# Substitutions in a minibinder against a Sphingomonas phage tail assembly protein

The target was a phage tail assembly protein from Sphingomonas: MSTEIKTIPLESPLKRDAGALEALSFRRPVSGDYRGLSIARLGQLDYDEVRKLLPRISMDGLIVEEVDRIDGADQLEICAELADFLSVKRRKADSPTT

The starting design was a 69-residue minibinder: SRLEELMKEKGFSSSAINFIEAFIELLKYEVKHGHGNHKEEIEEAIEELAKEFDDNEEIIKEIIKIIKQ

This is the structural model for those sequences.
Amino acid sequence: MSTEIKTIPLESPLKRDAGALEALSFRRPVSGDYRGLSIARLGQLDYDEVRKLLPRISMDGLIVEEVDRIDGADQLEICAELADFLSVKRRKADSPTT
Amino acid sequence: SRLEELMKEKGFSSSAINFIEAFIELLKYEVKHGHGNHKEEIEEAIEELAKEFDDNEEIIKEIIKIIKQ
């Protein structure tokens, strides 16, 4: 296992020329993925920042226009999963190890 | 922590503080485990982050101290 990937099922599949995506997959960001973005605004899930970040960490080759077409309920679920990645999960600290 | 107290005094929300702290820990991790020439990248990342704090020097010093531990 070399890279942690989070896969989020979509309730409303995202249409593409070659079919539809039934789920979106994102890798854990590295610091370079945040370049040019406001860290504080990302922490508040500011959509203008989030929509710029998702294409950088997408394993599906998402572009900003596709992010804008994700159903609202699915966007909320994606933001919840991003909050996990973007907070303290990079340490694998689910255990109470401080 | 001292950094968290400074961010609270500056008026950041709890969610912004949590994310800023996670980002700082990511930078610290990359300094310890990264390969290649990342010193200039870390300094640039700190400069970008400093803009979030209006270039507050005390906060910036605390961030650098944490990253270089």

All structures and binding outcomes described here were predicted by computation, and none was measured.

1. Changing binder leucine 26 to glutamine and glutamate 52 to isoleucine left the predicted hold on the target far looser than that of the starting design. Leu26 had rested against target Val30, Ser31 and Tyr34, while Glu52 had hydrogen-bonded to target Ser38 and the Ile39 backbone. The variant could not be placed reliably, and neither substitution could be blamed alone.

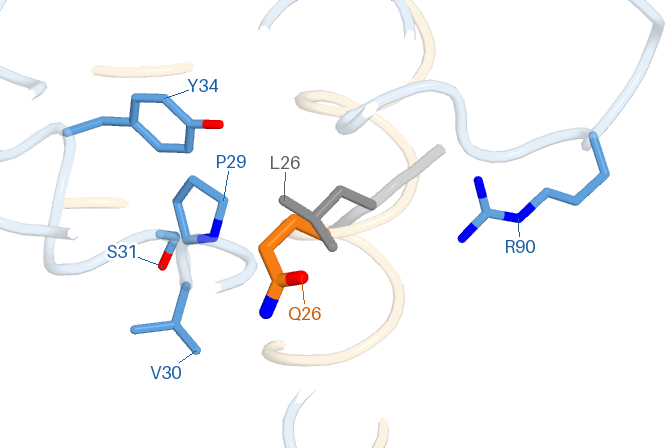
Leucine 26 to glutamine near target Val30, Ser31 and Tyr34, with the old side chain gray, the new one orange and target residues blue. Only one of the repeated predictions is pictured each time, with dashes for its possible hydrogen bonds; the text goes by what most predictions agree on, which may be fewer bonds.

2. Glutamate 52 to tyrosine probably left the binder attached far less tightly, according to the prediction. No dependable binding position emerged. A bulky, neutral ring presumably could not replace a carboxylate against the target's Ser38 hydroxyl and Ile39 backbone.

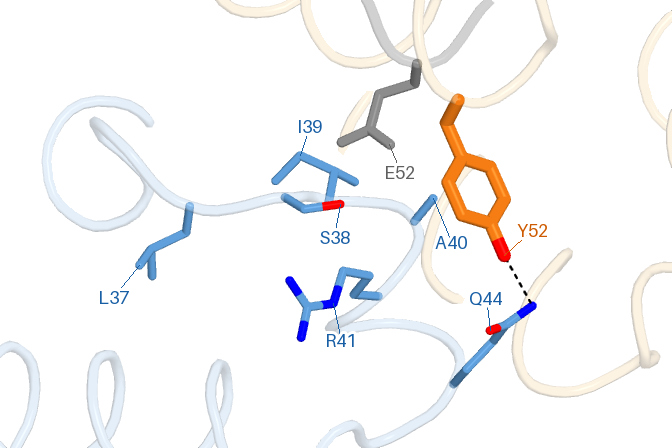
Glutamate 52 to tyrosine near target Ser38, Ile39 and Ala40.

3. Glutamate 25 to aspartate was evaluated next and gave a tighter predicted binder than the running best. Both side chains, on the binder's second helix, only grazed target Arg90, so the contacts did not explain the advantage of the shorter acid. Asp25 was carried forward.

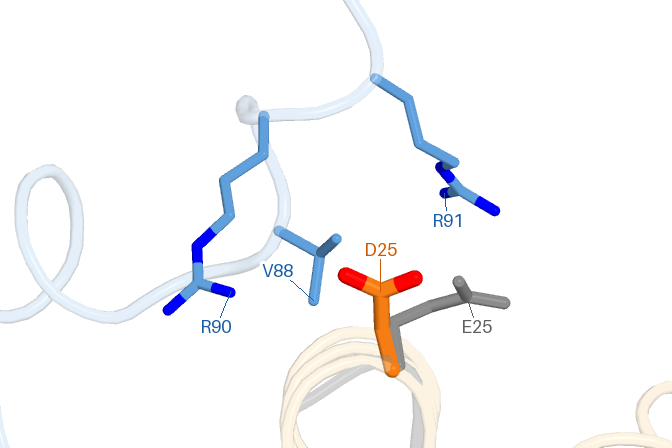
Glutamate 25 to aspartate near target Val88, Arg90 and Arg91.

4. When introduced into the second helix, phenylalanine 19 to isoleucine greatly impaired predicted binding. The ring had lain against target Tyr34, Ile39, Leu42, Gly43 and Leu86, whereas isoleucine met Ile39, Gly43 and Ala83. Binder Ser15 also lost its hydrogen bond to the target Gly43 backbone, and binder Ala16 shifted from target Ala40 to Gly43. Isoleucine branches close to the backbone and may have disturbed the seating of the helix.

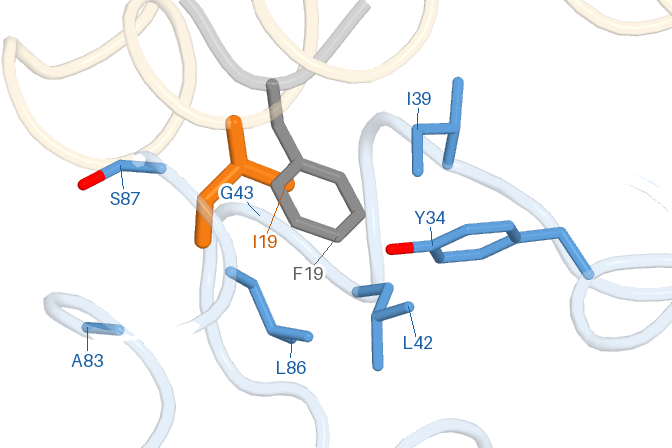
Phenylalanine 19 to isoleucine near target Tyr34, Ile39, Gly43 and Leu86.

5. It seemed that alanine 22 to valine with glutamate 52 to glutamine left predicted affinity much lower. Valine added bulk where binder Ala22 had touched target Ser87, and glutamine removed the charge beside target Ser38. Without a trustworthy model of the complex, the contribution of each remained unclear.

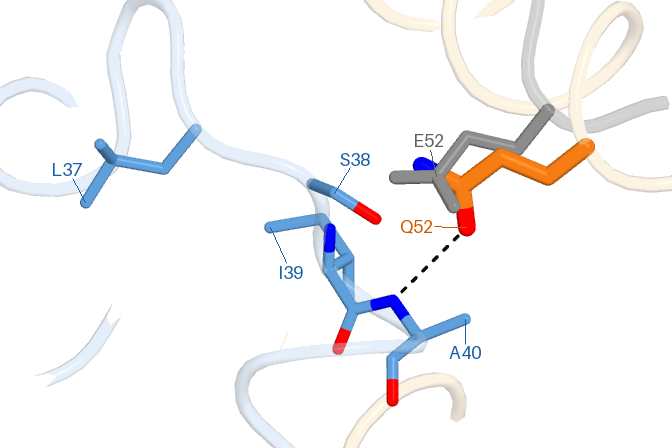
Glutamate 52 to glutamine near target Leu37 through Ala40.

6. Isoleucine 20 to valine with glutamate 52 to aspartate left the modelled grip looser than that of the running best. Both side chains became shorter, yet Val20 still touched target Ile39 and Ala40. Asp52 kept the hydrogen bonds to target Ser38 and Ile39 and also reached the Ala40 backbone. The contacts therefore offered no clear reason for the decline.

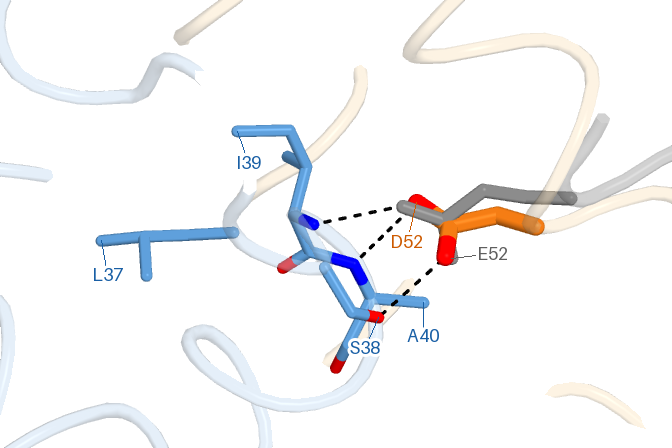
Glutamate 52 to aspartate near target Ser38, Ile39 and Ala40.

7. With aspartate 25 to arginine and glutamate 48 to leucine, the binder was expected to bind much less tightly. On the third helix, Leu48 traded a hydrogen bond to the target Gly36 backbone for nonpolar contact with Tyr34, Gly36 and Ile39. Binder Arg25 merely brushed target Lys89, and binder Leu26 lost touch with target Tyr34. Either the missing hydrogen bond or the positive charge near a basic stretch of the target could have been responsible.

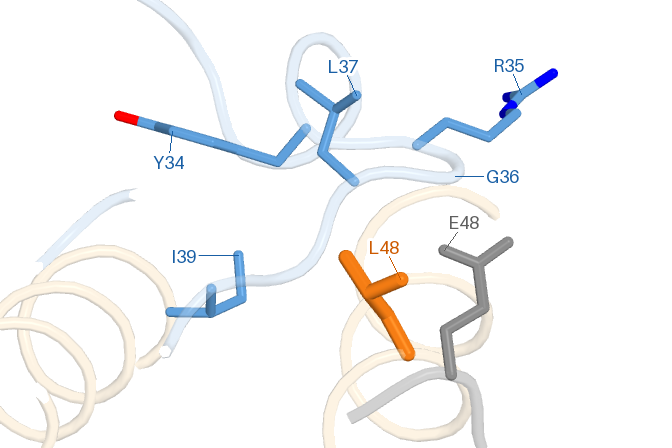
Glutamate 48 to leucine near target Tyr34, Gly36 and Ile39.

8. The next variant combined phenylalanine 19 to leucine with alanine 22 to phenylalanine, and was a far looser predicted binder than the running best. Its position on the target was uncertain. A large ring may not have fitted where binder Ala22 had met target Ser87, although the substitution at position 19 could also have contributed.

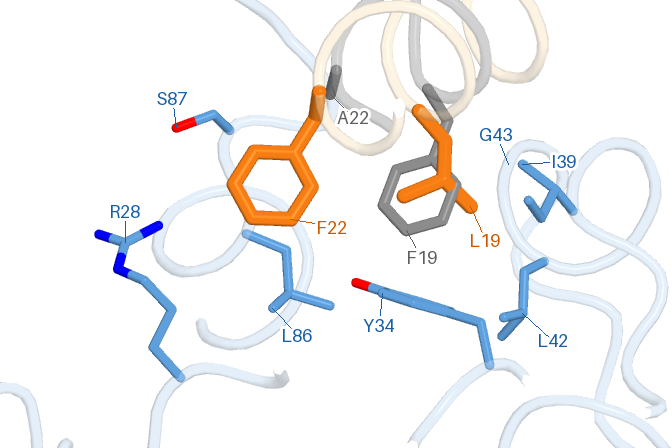
Phenylalanine 19 to leucine and alanine 22 to phenylalanine near target Ile39, Leu86 and Ser87.

9. Introduced alone, glutamate 52 to glutamine severely impaired computed binding. Gln52 kept its contact and hydrogen bond with target Ser38 but lost the bond to the Ile39 backbone. Because the two side chains are similar in size, this suggested that the site favored a charged carboxylate, a stronger acceptor for backbone NH groups than a neutral amide.

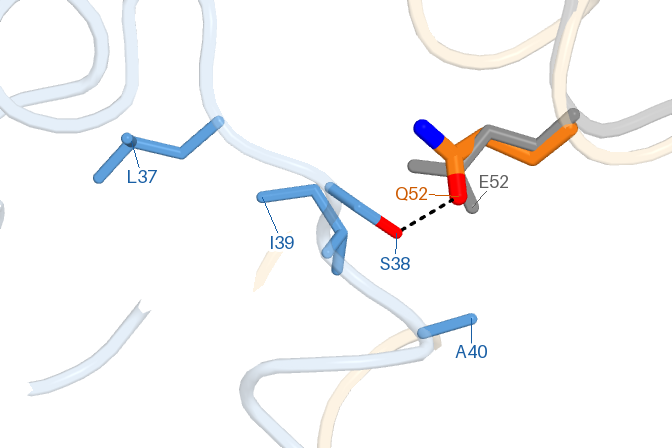
Glutamate 52 to glutamine near target Ser38 and Ile39.

10. Phenylalanine 19 to alanine with glutamate 21 to methionine appeared to leave predicted affinity higher. Ala19 only skimmed target Ile39, Gly43 and Leu86, and Met21 grazed target Val88 where glutamate had grazed Arg91. Binder Asn18 gained a hydrogen bond to the target Val88 backbone, while binder Leu49 lost contact with target Ile39. The ring was thus dispensable in this pairing, perhaps because a small, helix-favoring alanine let the helix settle differently. Neither substitution could be credited alone, and both joined Asp25 in the running best.

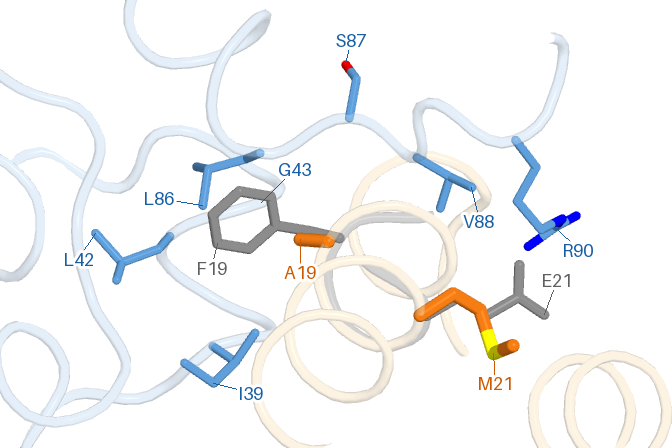
Phenylalanine 19 to alanine and glutamate 21 to methionine near target Ile39, Leu86 and Val88.

11. Glutamate 4 to glutamine left the predicted hold about as it was. This position on the binder's first helix made no lasting contact with the target in either form, and the running best retained Glu4.

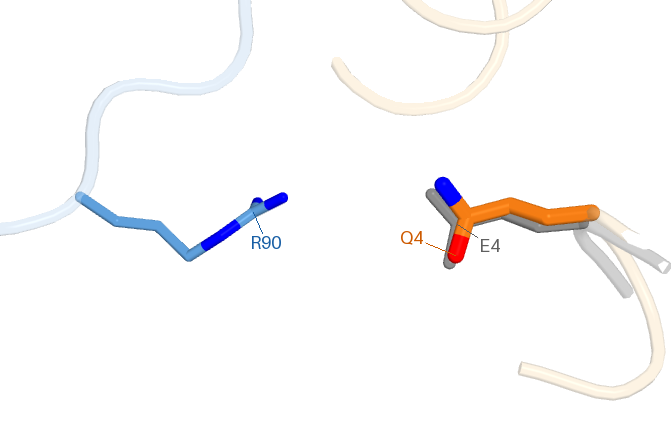
Glutamate 4 to glutamine, shown with target Arg90.

12. Methionine 21 to tryptophan probably left the modelled binder less tightly bound. Tryptophan, like methionine, made only glancing contact with target Val88, but binder Asn18 lost its bond to that residue's backbone and binder Ile20 parted from target Ala40. The rigid indole may have nudged the helix without adding useful packing.

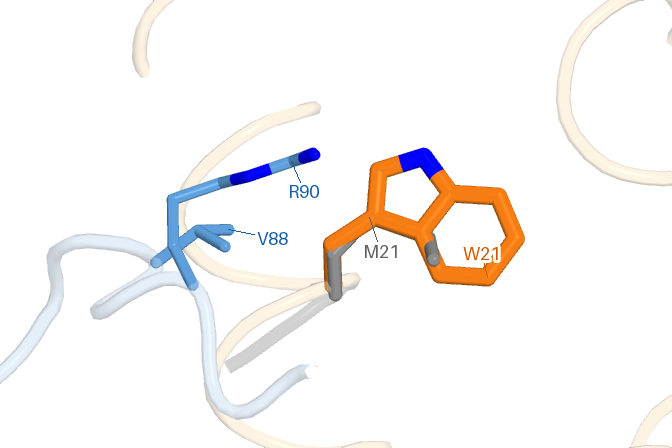
Methionine 21 to tryptophan near target Val88 and Arg90.

13. Glutamate 52 to aspartate was evaluated alone and gave a looser predicted binder than the running best. Glu52 by now hydrogen-bonded to target Ser38 and the backbones of Ile39 and Ala40, whereas Asp52 kept only the Ser38 bond. Renewed contact between binder Leu49 and target Ile39 did not compensate. The penalty was milder than with glutamine, suggesting that charge mattered most and that the shorter acid reached the backbone less dependably.

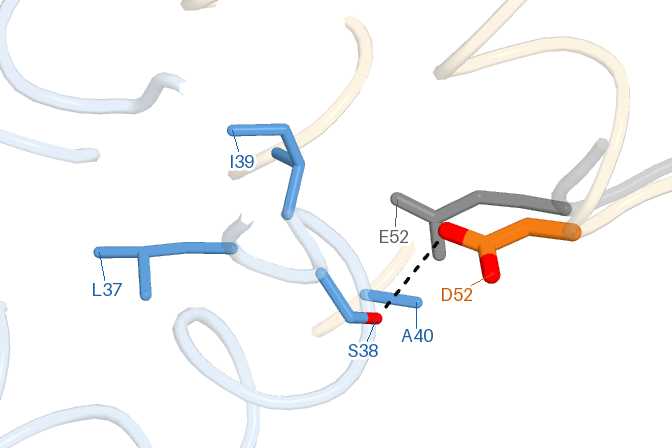
Glutamate 52 to aspartate near target Leu37 through Ala40.

14. When introduced together, glutamate 30 to glutamine and glutamate 48 to glutamine sharply impaired predicted binding. Gln30 still hydrogen-bonded to target Ser31, but no longer nestled against it or bonded to its backbone. Gln48 exchanged the target Gly36 backbone for those of Tyr34 and Leu37. Amides may have been poor replacements for carboxylates here, though the two effects were not separated.

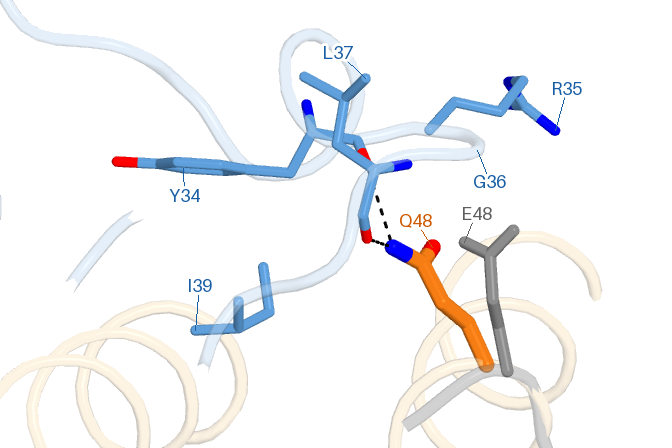
Glutamate 48 to glutamine near target Tyr34, Gly36 and Leu37.

15. It seemed that glutamate 48 to histidine left computed affinity far lower. His48 lay against target Gly36 but hydrogen-bonded to the Leu37 backbone instead, and binder Asn18 lost its bond to target Val88. Leucine, glutamine and histidine had each forfeited the Gly36 bond, which suggested that this target loop was best met by an acid.

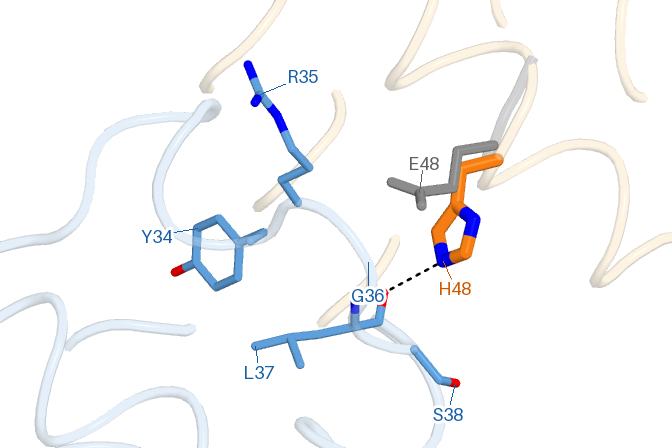
Glutamate 48 to histidine near target Arg35, Gly36 and Leu37.

16. Phenylalanine 23 to methionine, on the second helix, left the predicted grip much looser than that of the running best. Methionine touched the same target residues, Ser31, Tyr34 and Ile39, although the bond from binder Asn18 to target Val88 disappeared. The local contacts did not explain so large a loss, but a flat, rigid ring may have filled this surface better than a flexible chain.

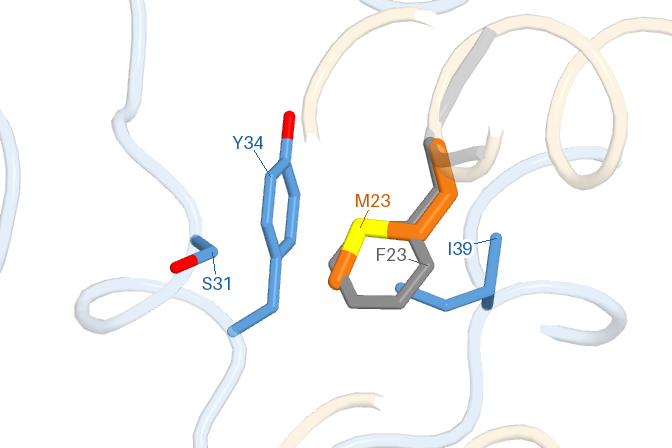
Phenylalanine 23 to methionine near target Ser31, Tyr34 and Ile39.

17. With aspartate 25 to glutamate and glutamate 52 to glutamine, the binder was predicted to bind far less tightly. Position 25 lost its faint contact with target Val88, as binder Asn18 lost its bond there. Gln52 still touched target Ser38 and bonded to the Ala40 backbone, but its hydrogen bonds to Ser38 and Ile39 were gone. Judging from variant 9, glutamine alone could have accounted for the decline.

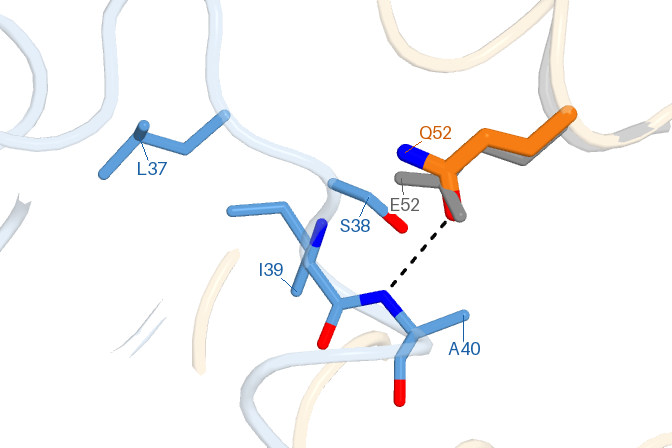
Glutamate 52 to glutamine near target Ser38, Ile39 and Ala40.

18. Glutamate 4 to serine was evaluated and gave about as tight a predicted binder as the running best. Like glutamine before it, serine formed no persistent contact with the target, and it was not adopted.

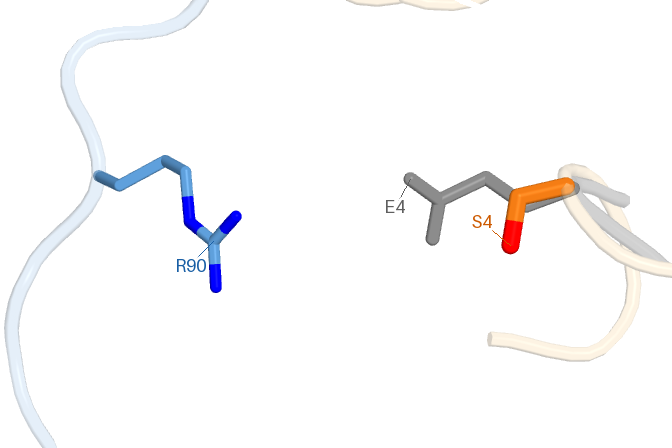
Glutamate 4 to serine, shown with target Arg90.

19. Introduced together, glutamate 30 to phenylalanine and glutamate 44 to lysine greatly impaired predicted binding. No reliable arrangement of the complex was found. Phenylalanine could not reproduce the hydrogen bonds to target Ser31, and lysine put a positive charge where binder Glu44 had formed a salt bridge with target Arg35. Either could have caused the loss.

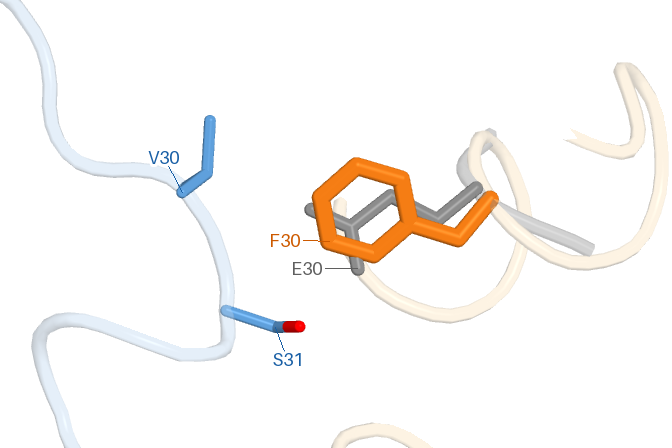
Glutamate 30 to phenylalanine near target Val30 and Ser31, with the variant superimposed on the earlier design's pose.

The best design overall was variant 10, which carried phenylalanine 19 to alanine, glutamate 21 to methionine and glutamate 25 to aspartate: SRLEELMKEKGFSSSAINAIMAFIDLLKYEVKHGHGNHKEEIEEAIEELAKEFDDNEEIIKEIIKIIKQ

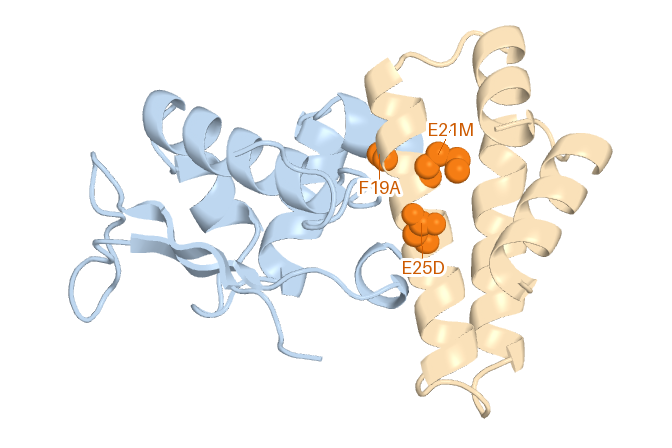
The final complex, with the target pale blue, the binder pale orange and side chains that differ from the start as orange spheres.

Against this target, the predictions favored a nonpolar helix face bordered by acids. Binder Ile20, Phe23 and Leu26 covered the surface around target Tyr34 and Ile39, with the aromatic ring strongly preferred to methionine at position 23. The clearest polar preferences were for glutamate at binder position 52, facing target Ser38 and the Ile39 and Ala40 backbone, and at position 48, facing the Gly36 backbone. Binder Glu30 against target Ser31, Glu44 against Arg35 and a small Ala22 against Ser87 also appeared worth keeping, although they were altered only in paired substitutions.

The predictions further favored aspartate at binder position 25 and alanine at 19 together with methionine at 21, a pairing accompanied by a hydrogen bond from binder Asn18 to target Val88. Position 4 tolerated both replacements tried. The changes to avoid were isoleucine at 19, tryptophan at 21, a shorter acid at 52 and, above all, neutral side chains in place of the glutamates that met the target's backbone.